Nanobody variants against a TetR-type protein

A proline set within a helix marks this site on the target, an HTH tetR-type domain-containing protein. Around it lie hydrophobic and charged helical side chains and a short, serine-rich loop. The structures and binding effects below were all predicted by a model, and experiments might show something different.

Target: MKMTANRIKAVALSHFARYGYEGTSLANIAQEVGIKKPSIYAHFKGKEELYFTCLESALQKDLQSFTDDIENFSKSSTEELLVNLLKGYAKRFGESEESMFWLRTSYFPPDAFREQIIDKANVHIENVGKLLFPVFKRASEQDELHNIEVKNALEAFLCLLDGLMVELLYAGLNRFETRLEASWKVFWRGLSN

Starting nanobody: EVQLVESGGGLVQPGGSLRLSCAASGFSFDEYDIIHWVRRAPGKGEELVARLVIVVGLTYYADSVKGRFTISADISKNTAYLQMNSLRVEDTAVYYCARGPYVPPRFLPPKHLYHWGQGTLVTVSS

Backbone model:
């Protein structure tokens, strides 16, 4: 079984989330896992492969979380569903090193990987948009949206999501909650009236 | 009447491969559907084996099959697949496919939300 590879990945992700790529040491990862450093090379070619393996896992978990939230709130009003997506994201950021790792990396990529990470982040937000599109389409078909095209409602929501994540990253949960409360009133009024 | 029809099961030796198919009848797969493969081994409960969110290609695999099984869908053929490689005796089970949209229409009857196939038996034995 791959129990050692999974432990290496979990410890590495924690180190990348806390110390960044440059501040992370394979020797320190091996020590925390309880293995010799050469044992890491039985599973991974080096720090770069381990880093992108962790990043890809974090991106996939983020997509899974959006899918799960959409399913869990699929019977709720569109407003309730969307608000809970935003609140759920902030909760995962506070509780999940995967979410912290992804957000920190997307806004502050290591110089060596800047272009590659920007490309991954752009693909990721496109995929989030694909997941959300049928939510907005259903809302439009059920007359919950007024005087706005589905594509523009989705784009505006993605913009709001991004702005709220910046608040969370730079100013913490209290500022996020304040800005969510204020901006949501304006945002939803603009979509539903 | 909507239904899913599984095929491709049978007897195979350990280390062998099978490809299960799941064809939709009475409806068409949508890119916004989720496809599940679930199995029930003798004397055991149901296990989610694999899941595919079609629109973004997001997959899940149970730890017991990860690296050996691959889920896919071909919307143009209205069919989903489970490619099973390096089969083991413990993979013996009846395999079911299931489908539903992850954003269901609010005004359609719930019976359109989850469609299950009849199952196809996979036996892995020497």
């Amino acid at each position: 079984m791959k129990m050692t590879a999974n432990r290496i990945k979990a410890v590495a992700l924690s180190h990348f989330a806390r110390y960044g790529y440059e501040g992370t040491s394979l020797a320190n990862i091996a020590q925390e896992v309880g293995i010799k450093k050469p044992s890491i090379y039985a599973h991974f070619k080096g720090k770069e492969e381990l880093y992108f393996t962790c990043l890809e896992s974090a991106l996939q978990k983020d997509l899974q979380s959006f899918t799960d939230d959409i399913e869990n709130f699929s019977k709720s009003s569109t407003e309730e569903l969307l608000v809970n997506l935003l609140k759920g994201y902030a909760k995962r950021f506070g509780e999940s090193e995967e979410s912290m790792f992804w957000l920190r990396t997307s806004y502050f990529p290591p110089d060596a990987f800047r272009e590659q990470i920007i490309d991954k982040a752009n693909v990721h937000i496109e995929n989030v948009g694909k997941l959300l599109f049928p939510v907005f389409k259903r809302a439009s078909e059920q007359d919950e949206l007024h005087n706005i095209e589905v594509k523009n409602a989705l784009e505006a929501f993605l913009c709001l999501l991004d702005g709220l994540m910046v608040e969370l990253l730079y100013a913490g949960l209290n500022r996020f909650e304040t800005r969510l409360e204020a901006s949501w009133k304006v945002f939803w009024r603009g979509l539903s009236n | 009447e909507v239904q899913l029809v599984e095929s491709g099961g049978g007897l195979v030796q350990p280390g062998g491969s099978l490809r299960l198919s799941c064809a939709a009848s009475g409806f068409s797969f949508d890119e916004y559907d989720i496809i599940h493969w679930v199995r029930r081994a003798p004397g055991k409960g149901e296990e989610l084996v694999a899941r595919l969110v079609i629109v973004v290609g997001l997959t899940y695999y149970a730890d017991s099959v990860k690296g050996r099984f691959t889920i896919s869908a071909d919307i143009s053929k209205n069919t989903a697949y489970l490619q099973m490689n390096s089969l083991r005796v413990e993979d013996t089970a009846v395999y079911y496919c299931a489908r539903g949209p992850y954003v269901p229409p609010r005004f359609l009857p719930p019976k359109h939300l989850y469609h299950w196939g009849q199952g196809t038996l996979v036996t892995v034995s020497s």

Numbering is sequential along each chain and follows no antibody scheme. At the start, the binder's CDR1 touched target Glu71 and that proline, Pro134. CDR2 lay across the helices bearing target Gln64 and Leu131, and CDR3 reached the loop around target Ser76.

1. Y32G/L58S/Y102L ranked far lower than the start. Binder Tyr32 had rested on target Pro134, binder Leu58 on target Gln60, Leu63 and Gln64, and binder Tyr102 among target Ile70, Glu71, Leu131 and Pro134. The variant could not be placed reliably, perhaps because all three CDRs lost packing surface at once.

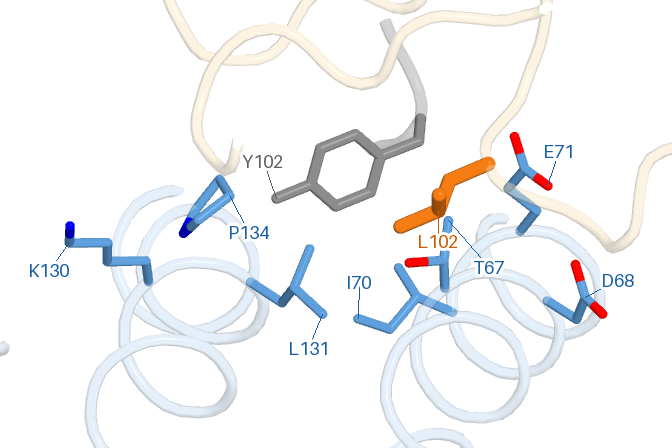
Y102L laid onto the earlier pose, with the old side chain gray, the new one orange and target residues, including Ile70, Leu131 and Pro134, blue. The close-ups each come from a single predicted structure, whose polar contacts are dashed; only those that persist from model to model count as bonds in the text.

2. Y32F/Y102V was predicted to destabilize the complex, and its pose was uncertain. Phenylalanine retained the ring that had met target Pro134, whereas valine lacked both the reach of binder Tyr102 and the hydroxyl suited to its hydrogen bond with the target's Leu131 backbone. That made Y102V the likelier cause.

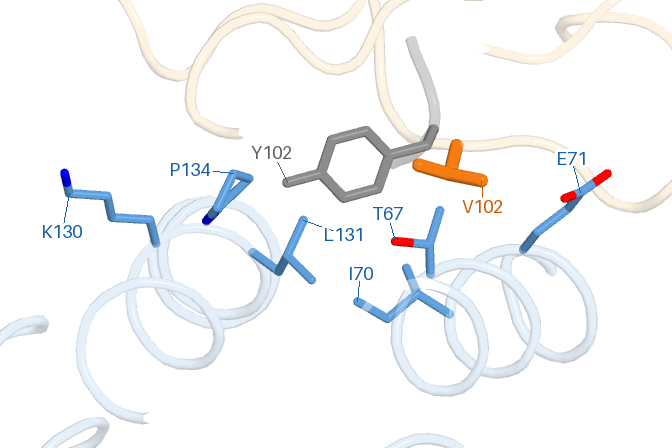
Y102V beside target Ile70, Glu71, Leu131 and Pro134.

3. Y32R/R51S/F107R gave much weaker predicted binding. Binder Arg51 had formed salt bridges with target Asp68 and Glu71 and a hydrogen bond to target Gln64, which a short, neutral serine could hardly replace. Two aromatic rings also became cations, and no dependable pose emerged to separate the effects.

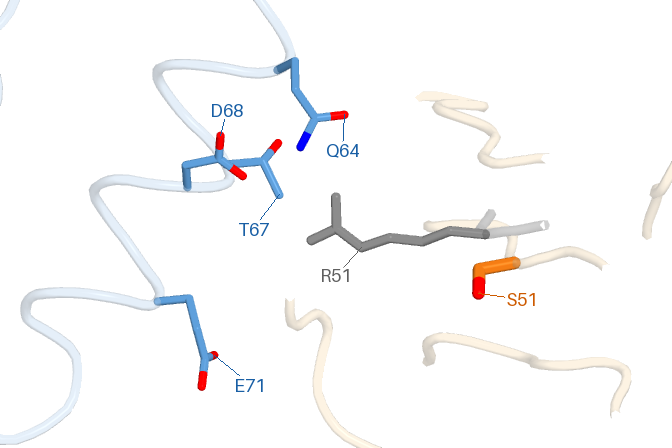
R51S with target Gln64, Asp68 and Glu71.

4. I34N/R106Y was expected to hurt badly and left the binding mode unresolved. Binder Ile34 had leaned on target Glu71. Binder Arg106 had paired with target Glu144 while hydrogen bonding to target Thr78, Gln142 and the Ser76 backbone. Tyrosine, uncharged and with only a hydroxyl to offer, probably could not sustain that network.

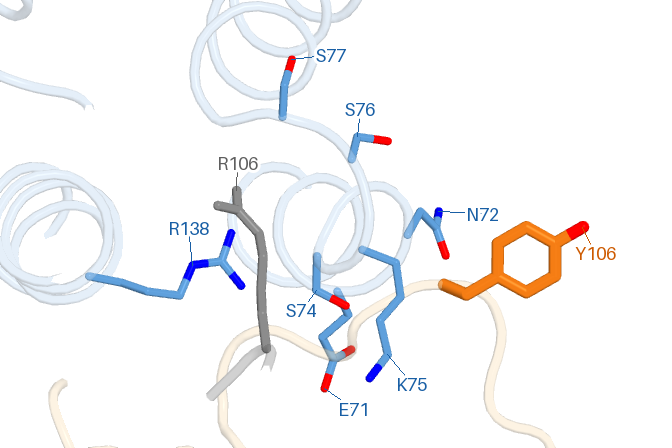
R106Y laid onto the earlier pose, near target Lys75, Ser76 and Arg138.

5. V53T/R106Y/F107M also ranked far lower, without a trustworthy pose. Binder Val53 had only grazed target Thr67 and Leu131, and binder Phe107 had lain against target Gln142. Sharing R106Y with the previous step made that mutation a suspect, though it was never tested alone.

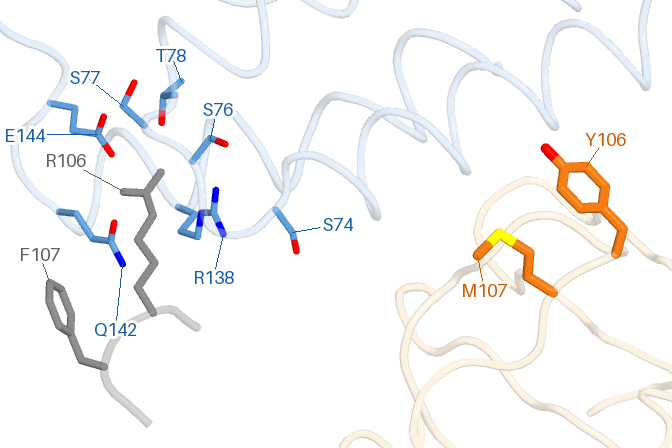
R106Y/F107M laid onto the earlier pose, near target Thr78, Gln142 and Glu144.

6. P104Q/R106H was expected to be a weaker binder. Binder Gln104 kept the proline's backbone hydrogen bond to target Arg138 but lost its contact with target Ser74. Binder His106 sat against target Lys75 and still bonded to the Ser76 backbone, but no longer engaged target Thr78, Gln142 or Glu144. Histidine seemed too short to span the site.

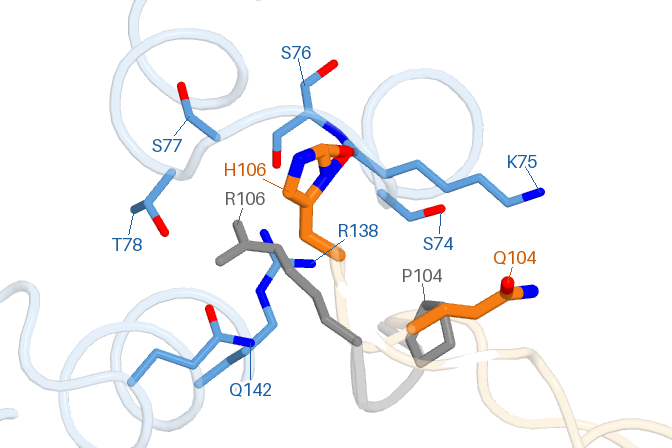
P104Q/R106H among target Ser74, Lys75, Ser76 and Arg138.

7. V56K/V103Y was predicted to destabilize the complex severely. Binder Val56 had nestled against target Asn127, Lys130 and Leu131, and binder Val103 against target Pro134, Val135 and Arg138. With no reliable placement, repulsion from target Lys130 and crowding by the tyrosine remained plausible guesses.

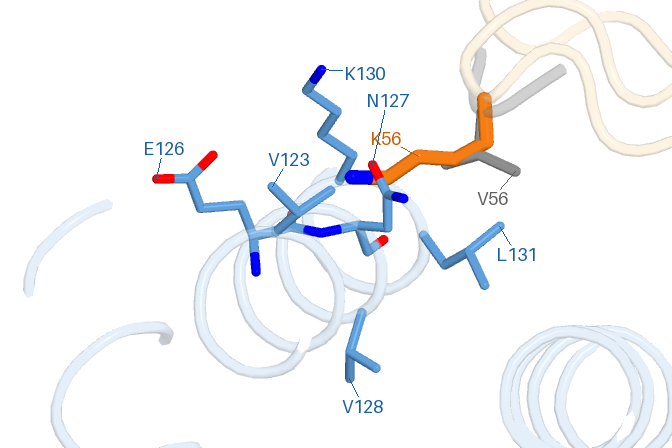
V56K laid onto the earlier pose, near target Asn127, Lys130 and Leu131.

8. Y32W/R51G/F107Y ranked far below the start, which was still the best design so far. Glycine removed the side chain that paired with target Asp68 and Glu71, while larger aromatics replaced those on target Pro134 and Gln142. The pose was uncertain, but as in step 3, losing binder Arg51 may have mattered.

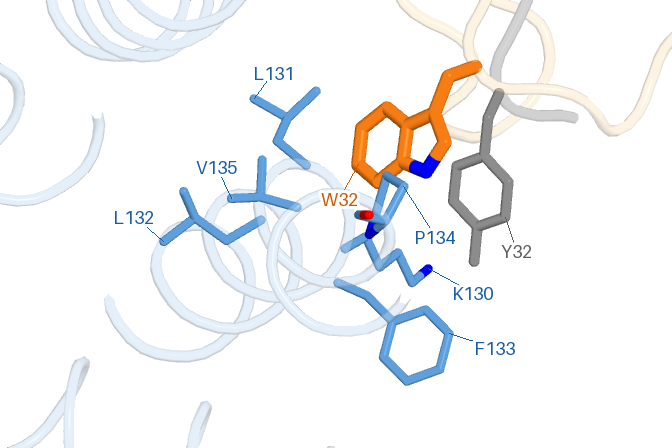
Y32W laid onto the earlier pose, near target Phe133 and Pro134.

9. F107D was predicted to stabilize the complex and was carried forward. The aspartate gave up the ring's contact with target Gln142 and made no lasting one of its own. Binder Arg106 picked up target Lys75, while binder Ile34 and Tyr102 slipped off target Glu71. These shifts did not clearly explain the gain.

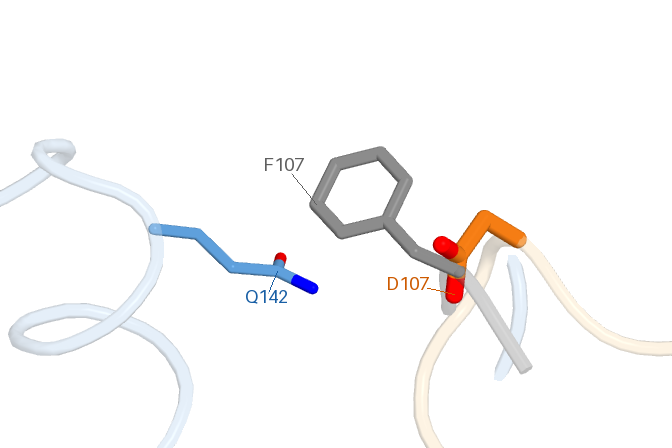
F107D beside target Gln142.

10. V55L/Y102L made predicted binding much weaker than that of the F107D design. Binder Val55 had touched target Lys130, and binder Tyr102 had covered target Ile70, Leu131 and Pro134. A leucine side chain could not replace the tyrosine's hydrogen bond, which may have contributed, but no convincing pose was available.

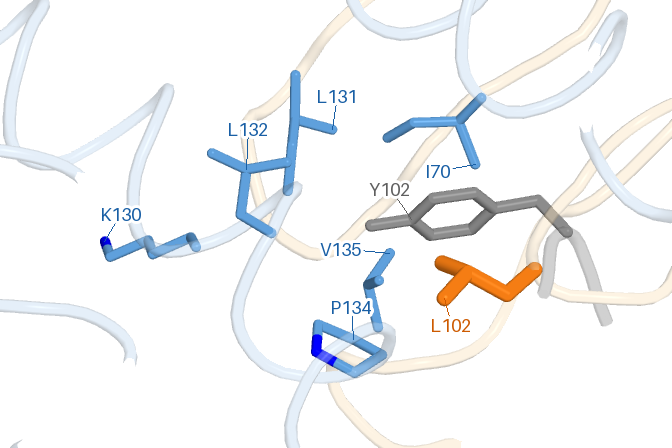
Y102L near target Ile70, Leu131 and Pro134.

11. Y32D/R51Y was expected to hurt greatly, and the binder had no well-defined position. A carboxylate was probably a poor partner for the nonpolar ring of target Pro134, and tyrosine could not supply the charge that binder Arg51 had offered target Asp68 and Glu71.

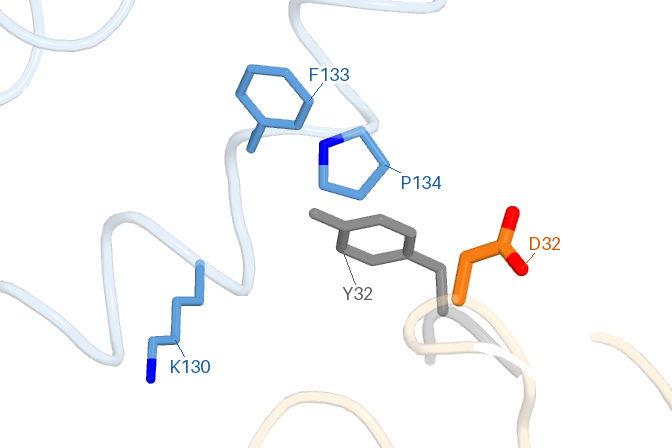
Y32D laid onto the earlier pose, near target Lys130, Phe133 and Pro134.

12. Y102L alone ranked far lower and gave no reliable pose. In this background, then, the binder appeared to depend on Tyr102, whether for its broad contact with target Ile70, Leu131 and Pro134, its hydrogen bond to the Leu131 backbone, or both.

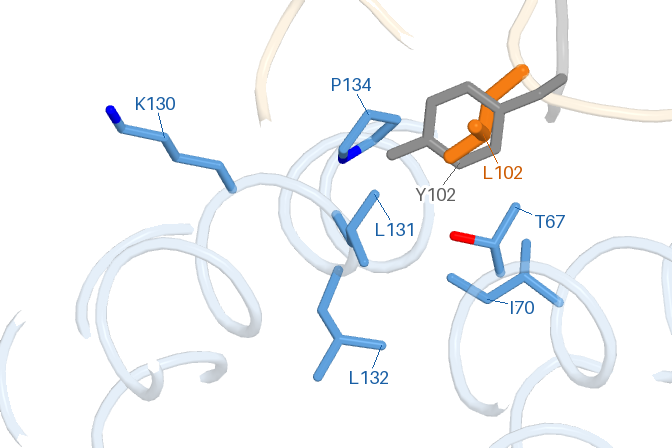
Y102L with target Thr67, Ile70, Leu131 and Pro134.

13. L58D was expected to be a much weaker binder. Binder Leu58 had rested against target Leu63 and Gln64. The variant's placement was doubtful, but stripping water from a carboxylate to seat it against a leucine would probably be costly.

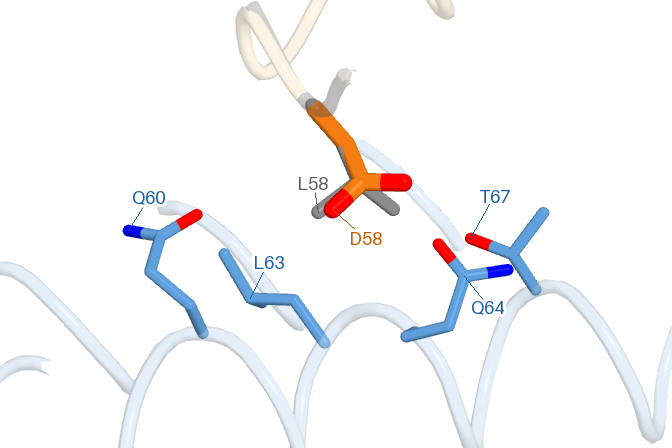
L58D laid onto the earlier pose, near target Gln60, Leu63 and Gln64.

14. Y32F/L58V/R106L ranked higher and became the best design so far. Binder Phe32 reached target Phe133 as well as Pro134, a good match of nonpolar rings, and binder Val58 met target Gln60, Leu63 and Gln64. Binder Leu106 surrendered the arginine's polar network but lay along target Lys75, Arg138 and Gln142, so that network was dispensable here. No single mutation could be credited.

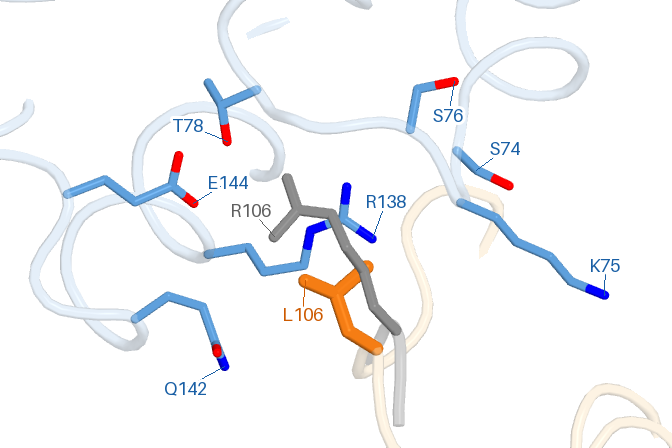
R106L among target Lys75, Arg138, Gln142 and Glu144.

15. F32Y/Y102L/L106R was predicted to destabilize the complex sharply, leaving no credible pose. Two of the mutations restored starting residues, so the variant differed from that of step 12 only by binder Val58. Removing the tyrosine from target Leu131 and Pro134 was again the likely cause.

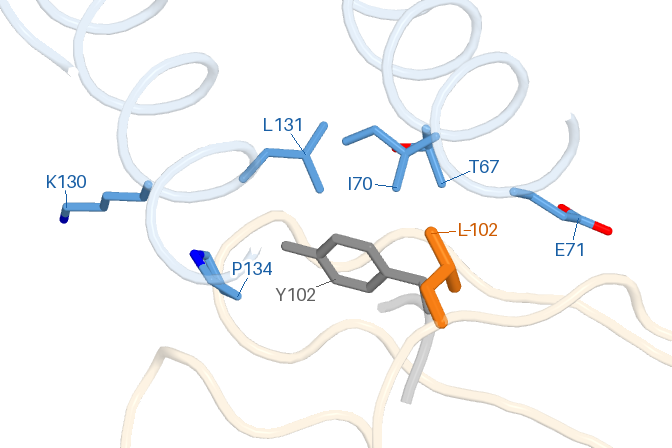
Y102L beside target Ile70, Glu71, Leu131 and Pro134.

16. G100R/Y102L gave stronger predicted binding, and both mutations were kept. Binder Gly100 had made no persistent contact, whereas the arginine formed a salt bridge with target Glu71. Binder Leu102 held target Ile70 and Leu131 but lost Glu71, Pro134 and the hydrogen bond, and the backbone of binder Leu108 gained a bond to target Lys75. The new salt bridge may have compensated for the tyrosine, although the earlier Y102L variants differed at other positions too.

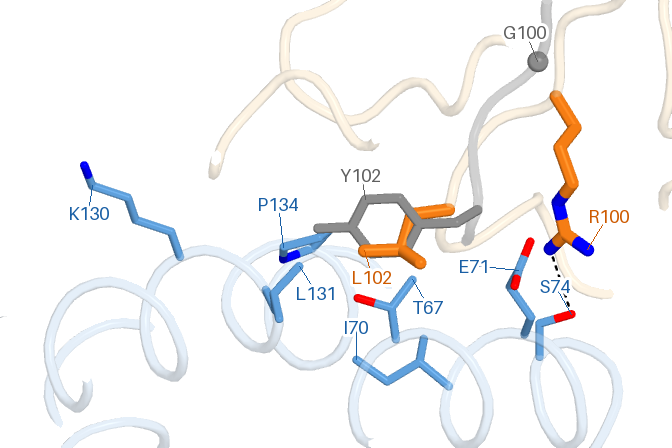
G100R/Y102L with target Ile70, Glu71 and Leu131.

17. V58L/L106R was expected to help, and both restored residues were carried forward. Binder Leu58 added target Gln60 to the valine's contacts. Binder Arg106 regained its bonds to target Ser76, Thr78, Gln142 and Glu144, despite the nearby positive charge of target Arg138. Together these apparently outweighed losses elsewhere, including the salt bridge from binder Arg51 to target Asp68.

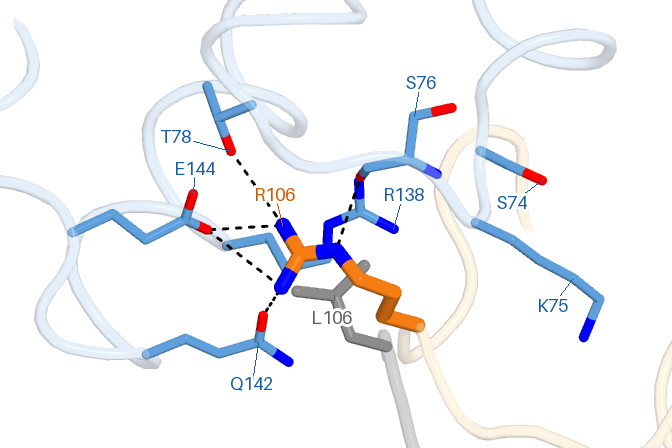
L106R among target Ser76, Thr78, Gln142 and Glu144.

18. V56T ranked lower and was not kept. Binder Thr56 stayed against target Asn127 and Leu131 but lost target Lys130. Since threonine nearly matches valine in shape, this spot seemed to prefer a methyl group to a hydroxyl.

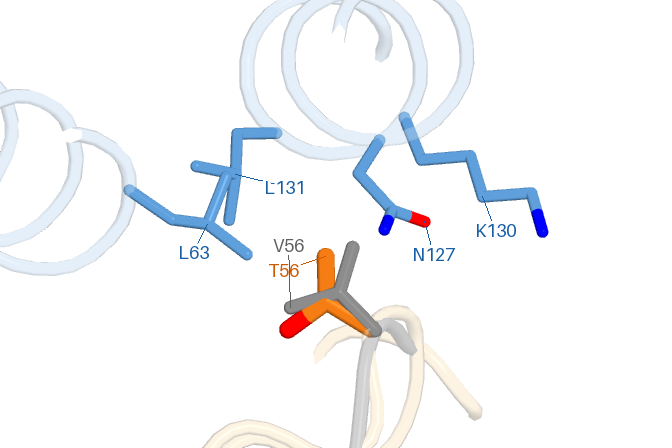
V56T beside target Asn127, Lys130 and Leu131.

The best design overall came from step 17. It carried Y32F/G100R/Y102L/F107D, ranked far higher than the start and had a confidently predicted interface.

Final nanobody: EVQLVESGGGLVQPGGSLRLSCAASGFSFDEFDIIHWVRRAPGKGEELVARLVIVVGLTYYADSVKGRFTISADISKNTAYLQMNSLRVEDTAVYYCARRPLVPPRDLPPKHLYHWGQGTLVTVSS

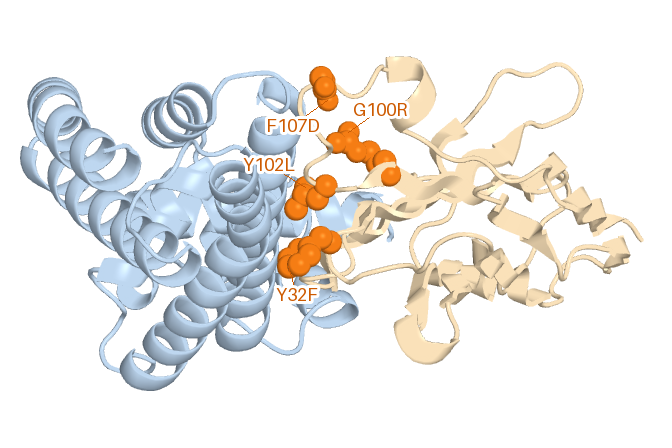
The whole final complex, with the target pale blue, the binder pale orange and side chains that differ from the start as orange spheres.

The predictions favored a binder with a nonpolar center: Phe32 on target Phe133 and Pro134, Val56 and Leu102 on target Leu131, Leu58 on target Leu63, and Val103 on target Pro134 and Val135. Around it they favored long, positive side chains, with binder Arg51 and Arg100 converging on target Glu71 and binder Arg106 linking the target's loop to its Glu144. Leucine was workable at binder position 106, and aspartate was preferred to phenylalanine at 107.

The clearest things to avoid in the binder were a negative charge at 58, a polar side chain at 56, and leucine at 102 without other support, probably from Arg100. Variants that lost Arg51, put tyrosine at 103 or 106, or removed the ring at 32 also ranked far lower, though each carried other mutations that may have shared the blame.